The target is a DUF306 domain-containing protein from unclassified Acidobacteriota, possibly a single domain of it.

Target sequence: MIERLGLLSMLLLAPLVAPARAADVTGTWRVTISRADGTITGKASLKQTGDKVTGWVGPSENDPIPVTGILKGNKLTLKTSPQPGRTVAFDKCDVTVNGDKMVGTIDSDKGKIEFVRSTP

Starting binder sequence: SEEEEEEEEEEEAEEAAIRLVKMYFEFWGFKDEAKVELKVIKVERIPKKDGDIEYRLTINLNSGRIAEVEIEKNKEGKYKLEKFKYKKRNQ

Folding the sequences together gives this model.
């Protein structure tokens, strides 16, 4: 008869870890727009409330273009608002959010856009 | 010659800066400014330790405004507009 010394097995009830909050895009961002003929920069400032996102994108904080958007999972769609006398190059962009980066396309593949979170 | 190579690099960077500034104006909705002729007044070449080359340029924007522009040429020869800043008019 072989008896094995049983180790006391603690029943480890892993705490039910609350899911991490959905991607939080609130903050300031450095923007990069890439096309075949070169890469230019911009800035953005976004505020998330629930699944809704508001803020601006632009060349700088001195020339903001208002945006609104919806975040579903890690997919963010941002739309620009028309401004009198100023027509920007894109109506919307679609990006995938991954922490401090968001990468995607402008106006159904008219260019690549990347957001990198900037520290104040 | 080294002098010829330096002039060719400077001319290439000036052309890239003009292209990028026009793209910047067009993309951000300053289309009237994108249509005017830009003249480079000054260029400074600053090699970086990672092998990239920064160029700082002063560009006349035809309206009497002057822009201070930084572009970066990476090791693959591609240019990126890093900074754009208006300089106030002298009055």

All structures and binding effects described here are computational predictions, and none is measured by experiment.

## Candidate 1: positions 20, 24 and 31

The combination p.Leu20Lys + p.Tyr24Phe + p.Lys31Arg is predicted to diminish binding. In the binder's first helix, Leu20 rests against target Gly38, whereas Lys20 finds no stable partner. Phe24 keeps the tyrosine's contact with target Pro59 and adds Ile40 and Thr41, while position 31 still only grazes target Thr87. Binder Arg65 gains a salt bridge to target Asp63, but the binder's fourth strand loses packing and a backbone hydrogen bond at target Thr39. These losses may outweigh the gains, though no single replacement can be blamed.

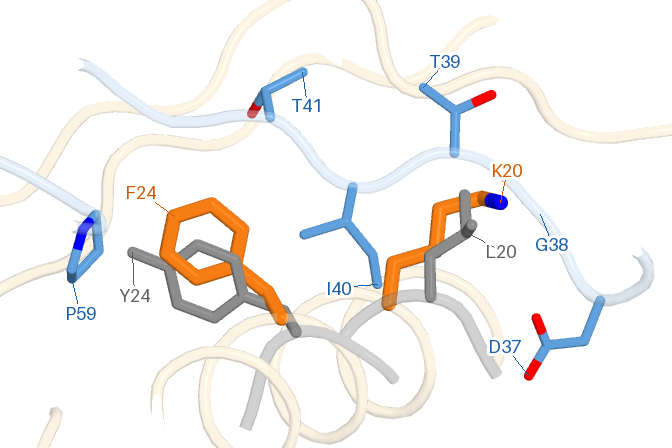
Close-up of p.Tyr24Phe + p.Leu20Lys near target Gly38, Ile40, Thr41 and Pro59, with old side chains gray, new ones orange and target residues blue. Here and below, any dashes link polar atoms that lie close in one sampled model; the discussion ignores those that don't recur across predictions.

## Candidate 2: position 81

The calculation strongly disfavors p.Leu81Gln. Leu81, in the binder's fourth strand, packs against target Ile40 and forms backbone hydrogen bonds with Thr39 and Thr41. Gln81 only brushes those threonines. Glutamine has the same backbone groups, so the leucine side chain probably holds the strand in place through its hydrophobic fit against target Ile40.

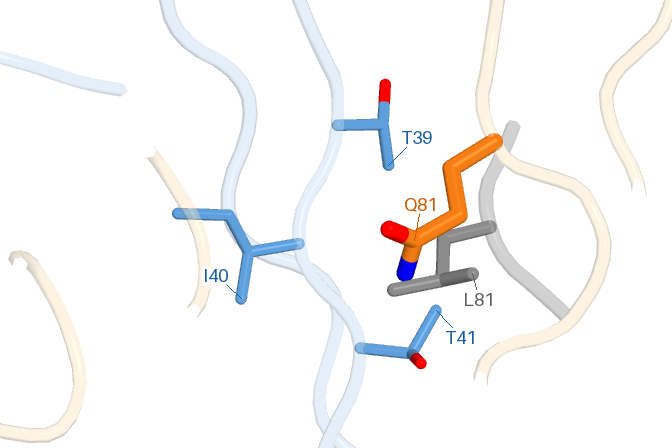
Close-up of p.Leu81Gln with target Thr39, Ile40 and Thr41.

## Candidate 3: positions 24, 49 and 81

With p.Tyr24His + p.Lys49Pro + p.Leu81Met, the design ranks far lower. His24 makes only glancing contacts where tyrosine packs on target Pro59, and binder loop position 49 has no steady contact before or after. Met81, like glutamine, loses both the packing on target Ile40 and the backbone hydrogen bonds. This suggests that leucine's branched shape matters as well as its hydrophobicity, although the effect is not isolated here.

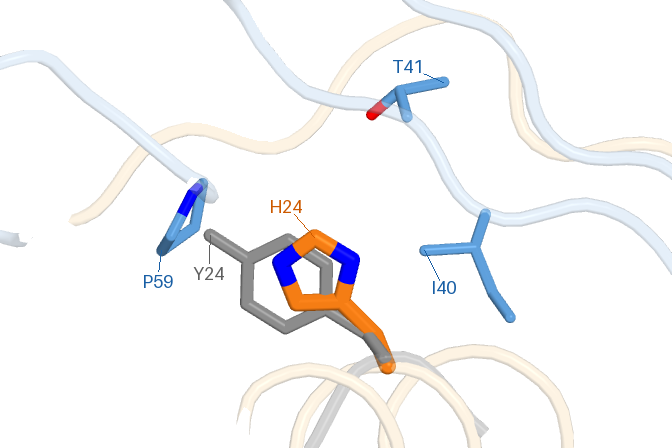
Close-up of p.Tyr24His with target Ile40, Thr41 and Pro59.

## Candidate 4: positions 23, 24 and 80

The set p.Met23Trp + p.Tyr24Val + p.Lys80Leu is predicted to destabilize the complex considerably. Trp23, in the first helix, touches the same target residues as methionine: Arg35, Gly38 and Ile40. The shorter Val24 meets target Ile40 instead of Pro59, and Leu80 gives up the lysine's packing on target Thr39. Binder Leu20 also leaves target Gly38. New contacts from binder Trp28, Phe84 and Tyr86 apparently do not compensate.

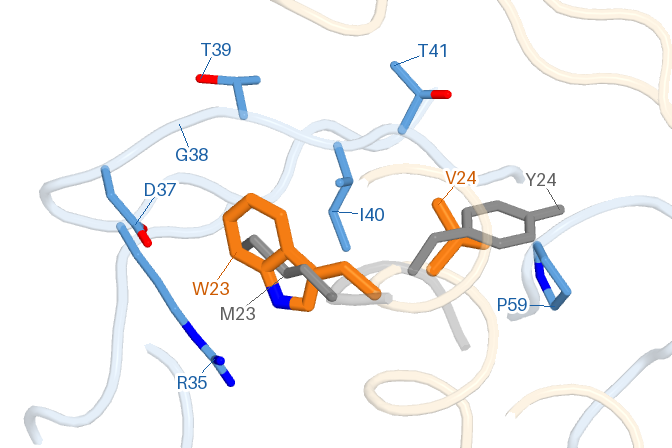
Close-up of p.Met23Trp + p.Tyr24Val with target Arg35, Gly38, Ile40 and Pro59.

## Candidate 5: positions 20, 26 and 82

For p.Leu20Ala + p.Glu26Gln + p.Glu82Asp, the predicted effect is strongly negative. Ala20 no longer reaches target Gly38, while binder positions 26 and 82 have only marginal contacts to lose. As in candidate 1, binder Lys80 and Leu81 lose their hold on target Thr39. Both candidates remove Leu20, which hints that it helps seat the neighboring strand.

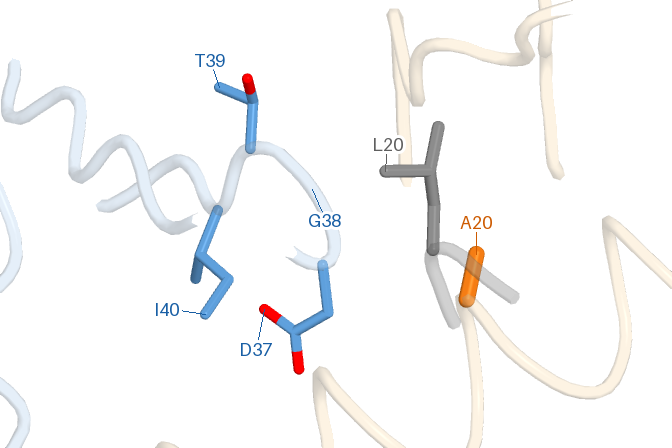
Close-up of p.Leu20Ala with target Asp37, Gly38, Thr39 and Ile40.

## Candidate 6: positions 27, 29 and 31

The combination p.Phe27Trp + p.Gly29Gln + p.Lys31Thr is heavily disfavored by the calculation. Phe27, in the first helix, lies among target Ile33, Arg35, Ile40, Ala89, Phe90 and Ile106, and its backbone hydrogen-bonds to Ala89. Binder Gly29 and Lys31 only skim the target loop around Thr87. The candidate cannot be placed reliably on the target, so its contacts are unknown. Tryptophan may crowd this largely hydrophobic pocket, or the binder's loop may need glycine's flexibility.

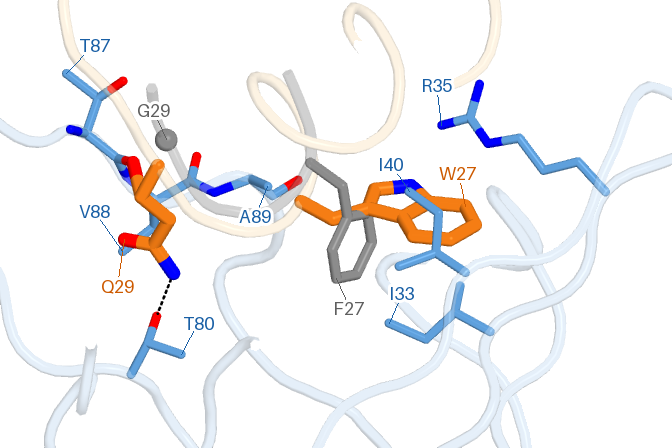
Close-up of p.Phe27Trp + p.Gly29Gln with target Ile33, Ile40, Thr87 and Ala89.

## Candidate 7: position 30

The replacement p.Phe30Tyr leaves predicted binding about the same. Phe30, in the loop after the binder's first helix, packs on target Pro59, Asp63 and Arg86. Tyrosine keeps the first two and adds a hydrogen bond to Asp63, but loses Arg86, plausibly an even trade. The starting design remains the baseline.

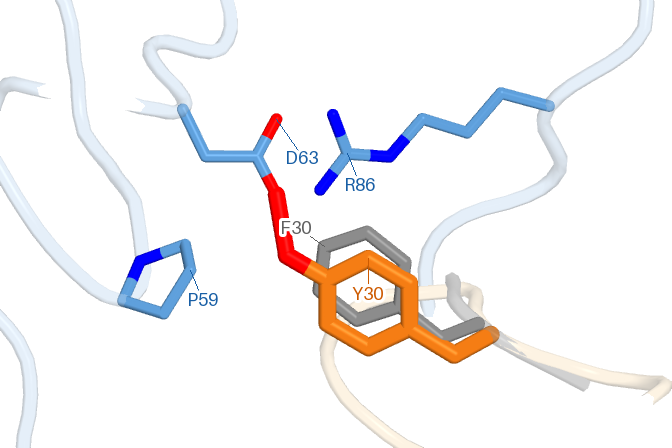
Close-up of p.Phe30Tyr with target Pro59, Asp63 and Arg86.

## Candidate 8: positions 23, 28 and 80

The set p.Met23Phe + p.Trp28His + p.Lys80Gln ranks far below the baseline. The modelled placement is too uncertain to describe new contacts. In the baseline, Trp28 of the first helix spans target Ile33, Val57, Gly58, Pro59 and Ile65 and hydrogen-bonds to the backbone of Thr41. A smaller, more polar histidine would probably leave much of that surface uncovered, though the other replacements may contribute.

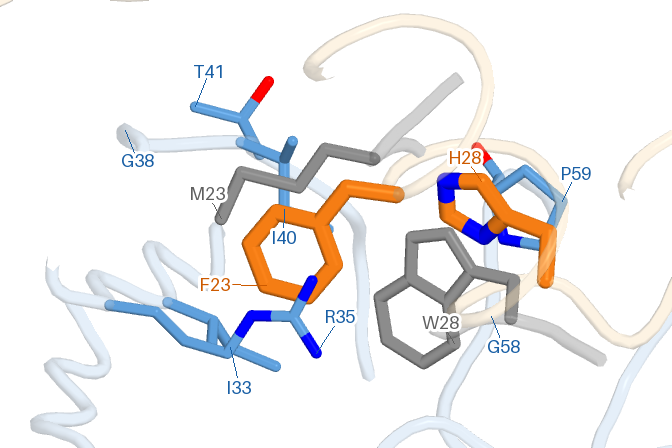
Close-up of p.Trp28His + p.Met23Phe with target Ile33, Arg35, Ile40, Thr41 and Pro59.

## Candidate 9: position 23

On its own, p.Met23Phe is predicted to boost binding. Phe23 retains the packing on target Arg35 and Ile40 and drops Gly38, so added partners do not explain the gain. A rigid, flat ring may fit against the arginine and isoleucine better than flexible methionine does. The result also points to the other replacements as the likely trouble in candidate 8. This design becomes the baseline.

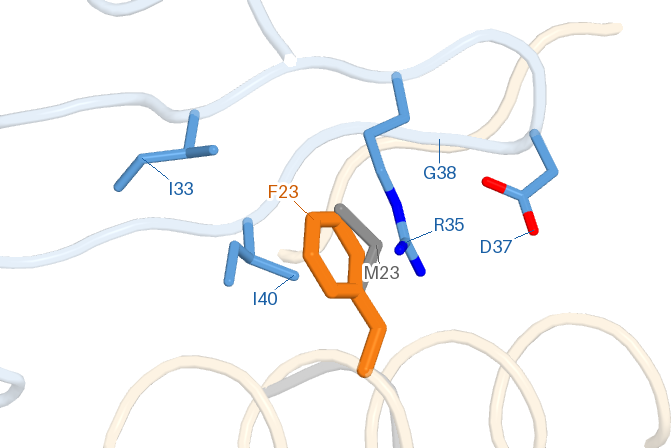
Close-up of p.Met23Phe with target Arg35, Gly38 and Ile40.

## Candidate 10: position 28

The replacement p.Trp28Glu is predicted to destabilize the complex severely. Of the tryptophan's broad packing surface, which in this baseline includes target Gly42, glutamate keeps only Pro59, and the hydrogen bond to target Thr41 disappears. Binder Phe27 also withdraws from target Phe90 and Ile106. A charged side chain seems ill suited to this nonpolar patch, and a new salt bridge between binder Glu26 and target Arg35 does not offset the loss.

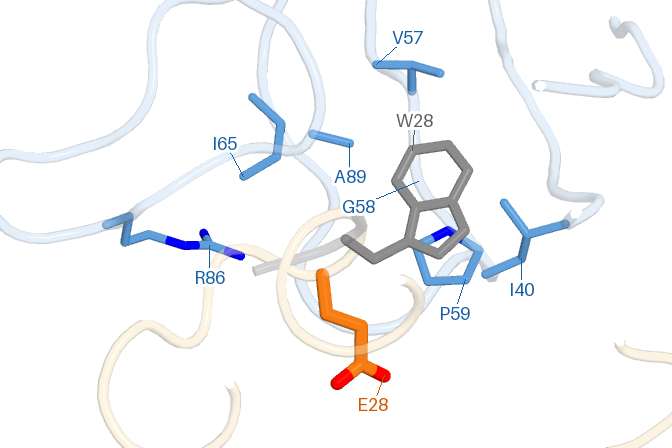
Close-up of p.Trp28Glu with target Val57, Gly58, Pro59, Ile65 and Arg86.

## Candidate 11: position 82

The predicted effect of p.Glu82Val is neutral. At this position in the binder's fourth strand, glutamate and valine alike only graze target Thr41, so the charge appears to matter little. The baseline keeps Glu82.

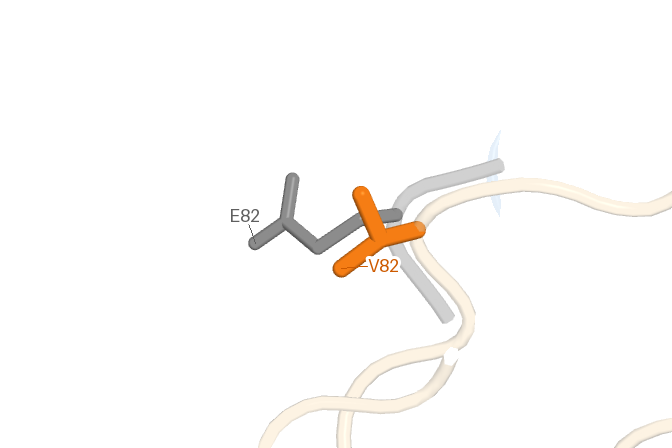
Close-up of p.Glu82Val, with no target residue near enough to be drawn.

## Candidate 12: position 23

With p.Phe23Leu, the design ranks lower. Leu23 keeps target Ile40 but exchanges Arg35 for Asp37 and Gly38. Binder Leu20 loses target Gly38, and binder Tyr79 and Leu81 lose their backbone hydrogen bonds with target Thr39. Hydrophobicity alone therefore seems insufficient: the phenyl ring may both cover target Arg35 and help keep the strands aligned.

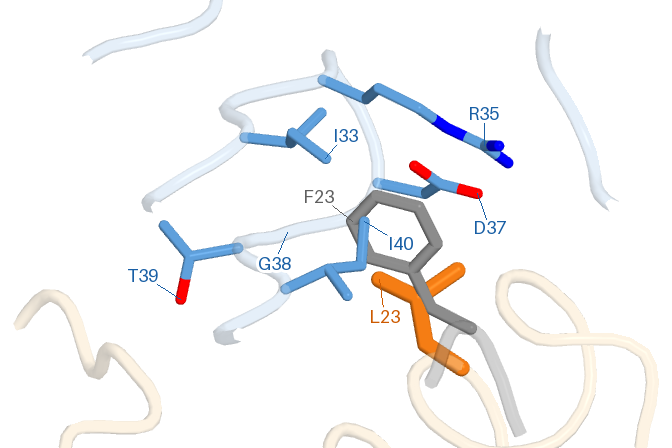
Close-up of p.Phe23Leu with target Arg35, Asp37, Gly38 and Ile40.

## Candidate 13: position 31

The replacement p.Lys31Gly ranks about level with the baseline and is not carried forward. Lys31, in the binder's second helix, packs on target Thr87 in this baseline, and glycine abolishes that contact. The interaction is probably peripheral.

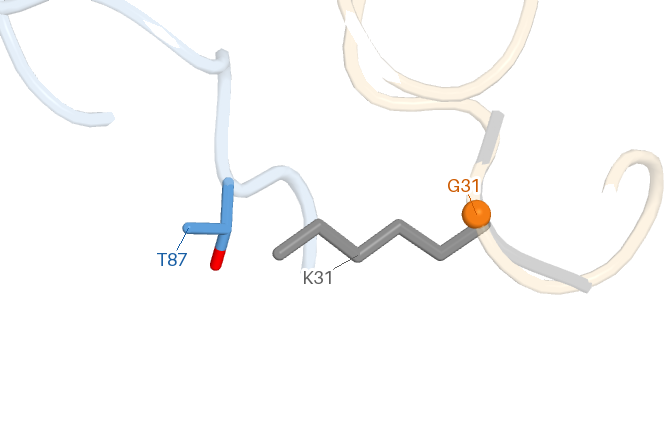
Close-up of p.Lys31Gly with target Thr87.

## Candidate 14: positions 23, 24 and 27

The combination p.Phe23Met + p.Tyr24Arg + p.Phe27Trp is predicted to diminish binding sharply. Each new residue keeps its predecessor's packing partners, and Trp27 even makes a backbone hydrogen bond with target Ala89. However, binder Trp28 loses target Gly42 and its hydrogen bond to Thr41. Undoing Phe23 probably accounts for part of the decline, and a bulkier ring at position 27 may displace its neighbor, but the contacts explain the size of the effect poorly.

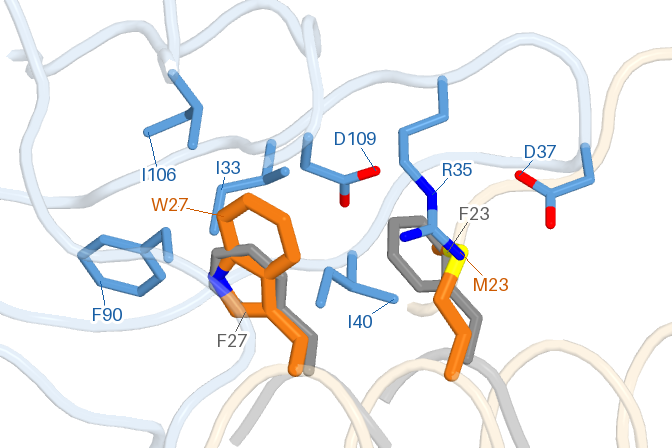
Close-up of p.Phe27Trp + p.Phe23Met with target Ile33, Arg35, Ile40, Phe90 and Ile106.

## Candidate 15: position 28

The calculation strongly disfavors p.Trp28Asn. No dependable binding arrangement emerges. Asparagine is small and polar, and presumably cannot cover target Ile33, Val57, Pro59 and Ile65 as tryptophan does. Because it is uncharged, the result suggests that the loss with glutamate reflects the missing ring and not merely an added charge.

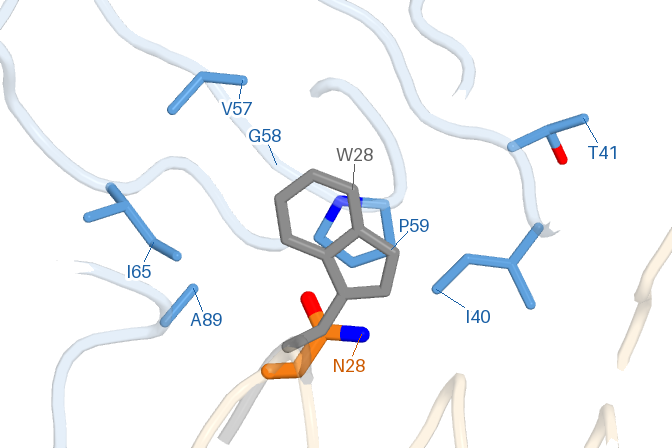
Close-up of p.Trp28Asn, laid onto the baseline's pose, with target Thr41, Val57, Pro59 and Ile65.

## Candidate 16: position 31

Predicted binding is essentially unchanged by p.Lys31Gln. Glutamine packs on target Thr87 just as lysine does. Together with the glycine result, this suggests that neither the charge nor the contact is needed here. The baseline retains Lys31.

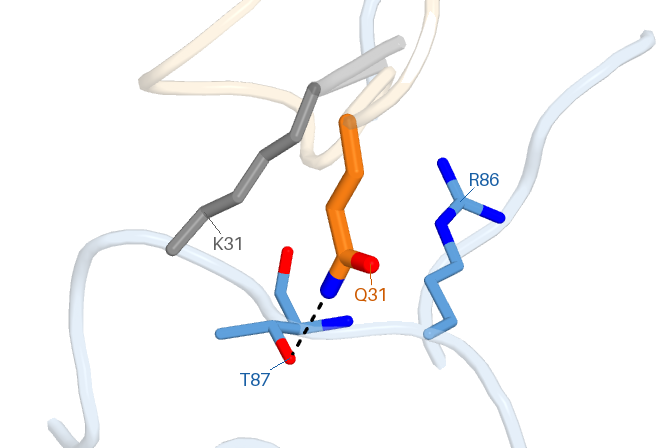
Close-up of p.Lys31Gln with target Arg86 and Thr87.

## Candidate 17: positions 24, 78 and 89

For p.Tyr24His + p.Lys78Asn + p.Arg89Tyr, the predicted effect is positive. His24 only brushes target Ile40 and Pro59, Asn78 in the fourth strand loses a faint contact with target Ala36, and binder loop position 89 has no steady partner in either form. Binder Trp28 also loses its hydrogen bond to target Thr41. The contacts do not explain the gain, and no replacement can be credited individually. His24 is at least tolerated here, which makes it a less likely cause of the decline in candidate 3. All three replacements are carried forward.

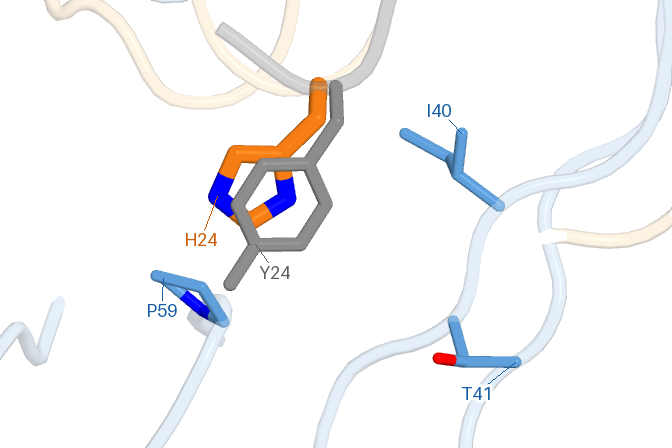
Close-up of p.Tyr24His with target Ile40, Thr41 and Pro59.

## What the predictions favor

The best design overall is candidate 17, which differs from the start by p.Met23Phe + p.Tyr24His + p.Lys78Asn + p.Arg89Tyr. It ranks far higher than the starting design, and its interface is modelled with confidence.

Final binder sequence: SEEEEEEEEEEEAEEAAIRLVKFHFEFWGFKDEAKVELKVIKVERIPKKDGDIEYRLTINLNSGRIAEVEIEKNKEGNYKLEKFKYKKYNQ

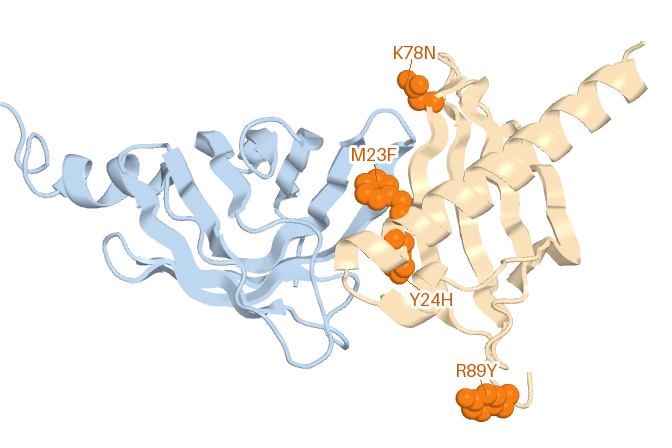
The whole final complex, with the target pale blue, the binder pale orange and side chains that differ from the start shown as orange spheres.

The predictions favor a binder that presents a cluster of aromatic side chains from its first helix. Trp28 covers the target patch around Ile33, Val57, Pro59 and Ile65, and its large ring appears to matter more than its hydrogen bond to target Thr41. Phenylalanine at position 23, against target Arg35 and Ile40, is preferred to methionine or leucine. Phe27 occupies the pocket lined by target Ile33, Ile40, Ala89, Phe90 and Ile106, and either phenylalanine or tyrosine serves at binder position 30, beside target Pro59 and Asp63.

They also favor backbone pairing between binder residues 79 to 81 and target Thr39 to Thr41, with Leu81 packed on target Ile40 and, less certainly, Leu20 on target Gly38. Binder positions 31 and 82 tolerate the single replacements tried, and position 24 need not pack closely. The changes to avoid are smaller polar or charged residues at binder position 28, glutamine at 81, and others that loosen the strand pairing. Tryptophan at 27, methionine at 81 and the removal of Leu20 also warrant caution, although each is disfavored only in combination with other replacements.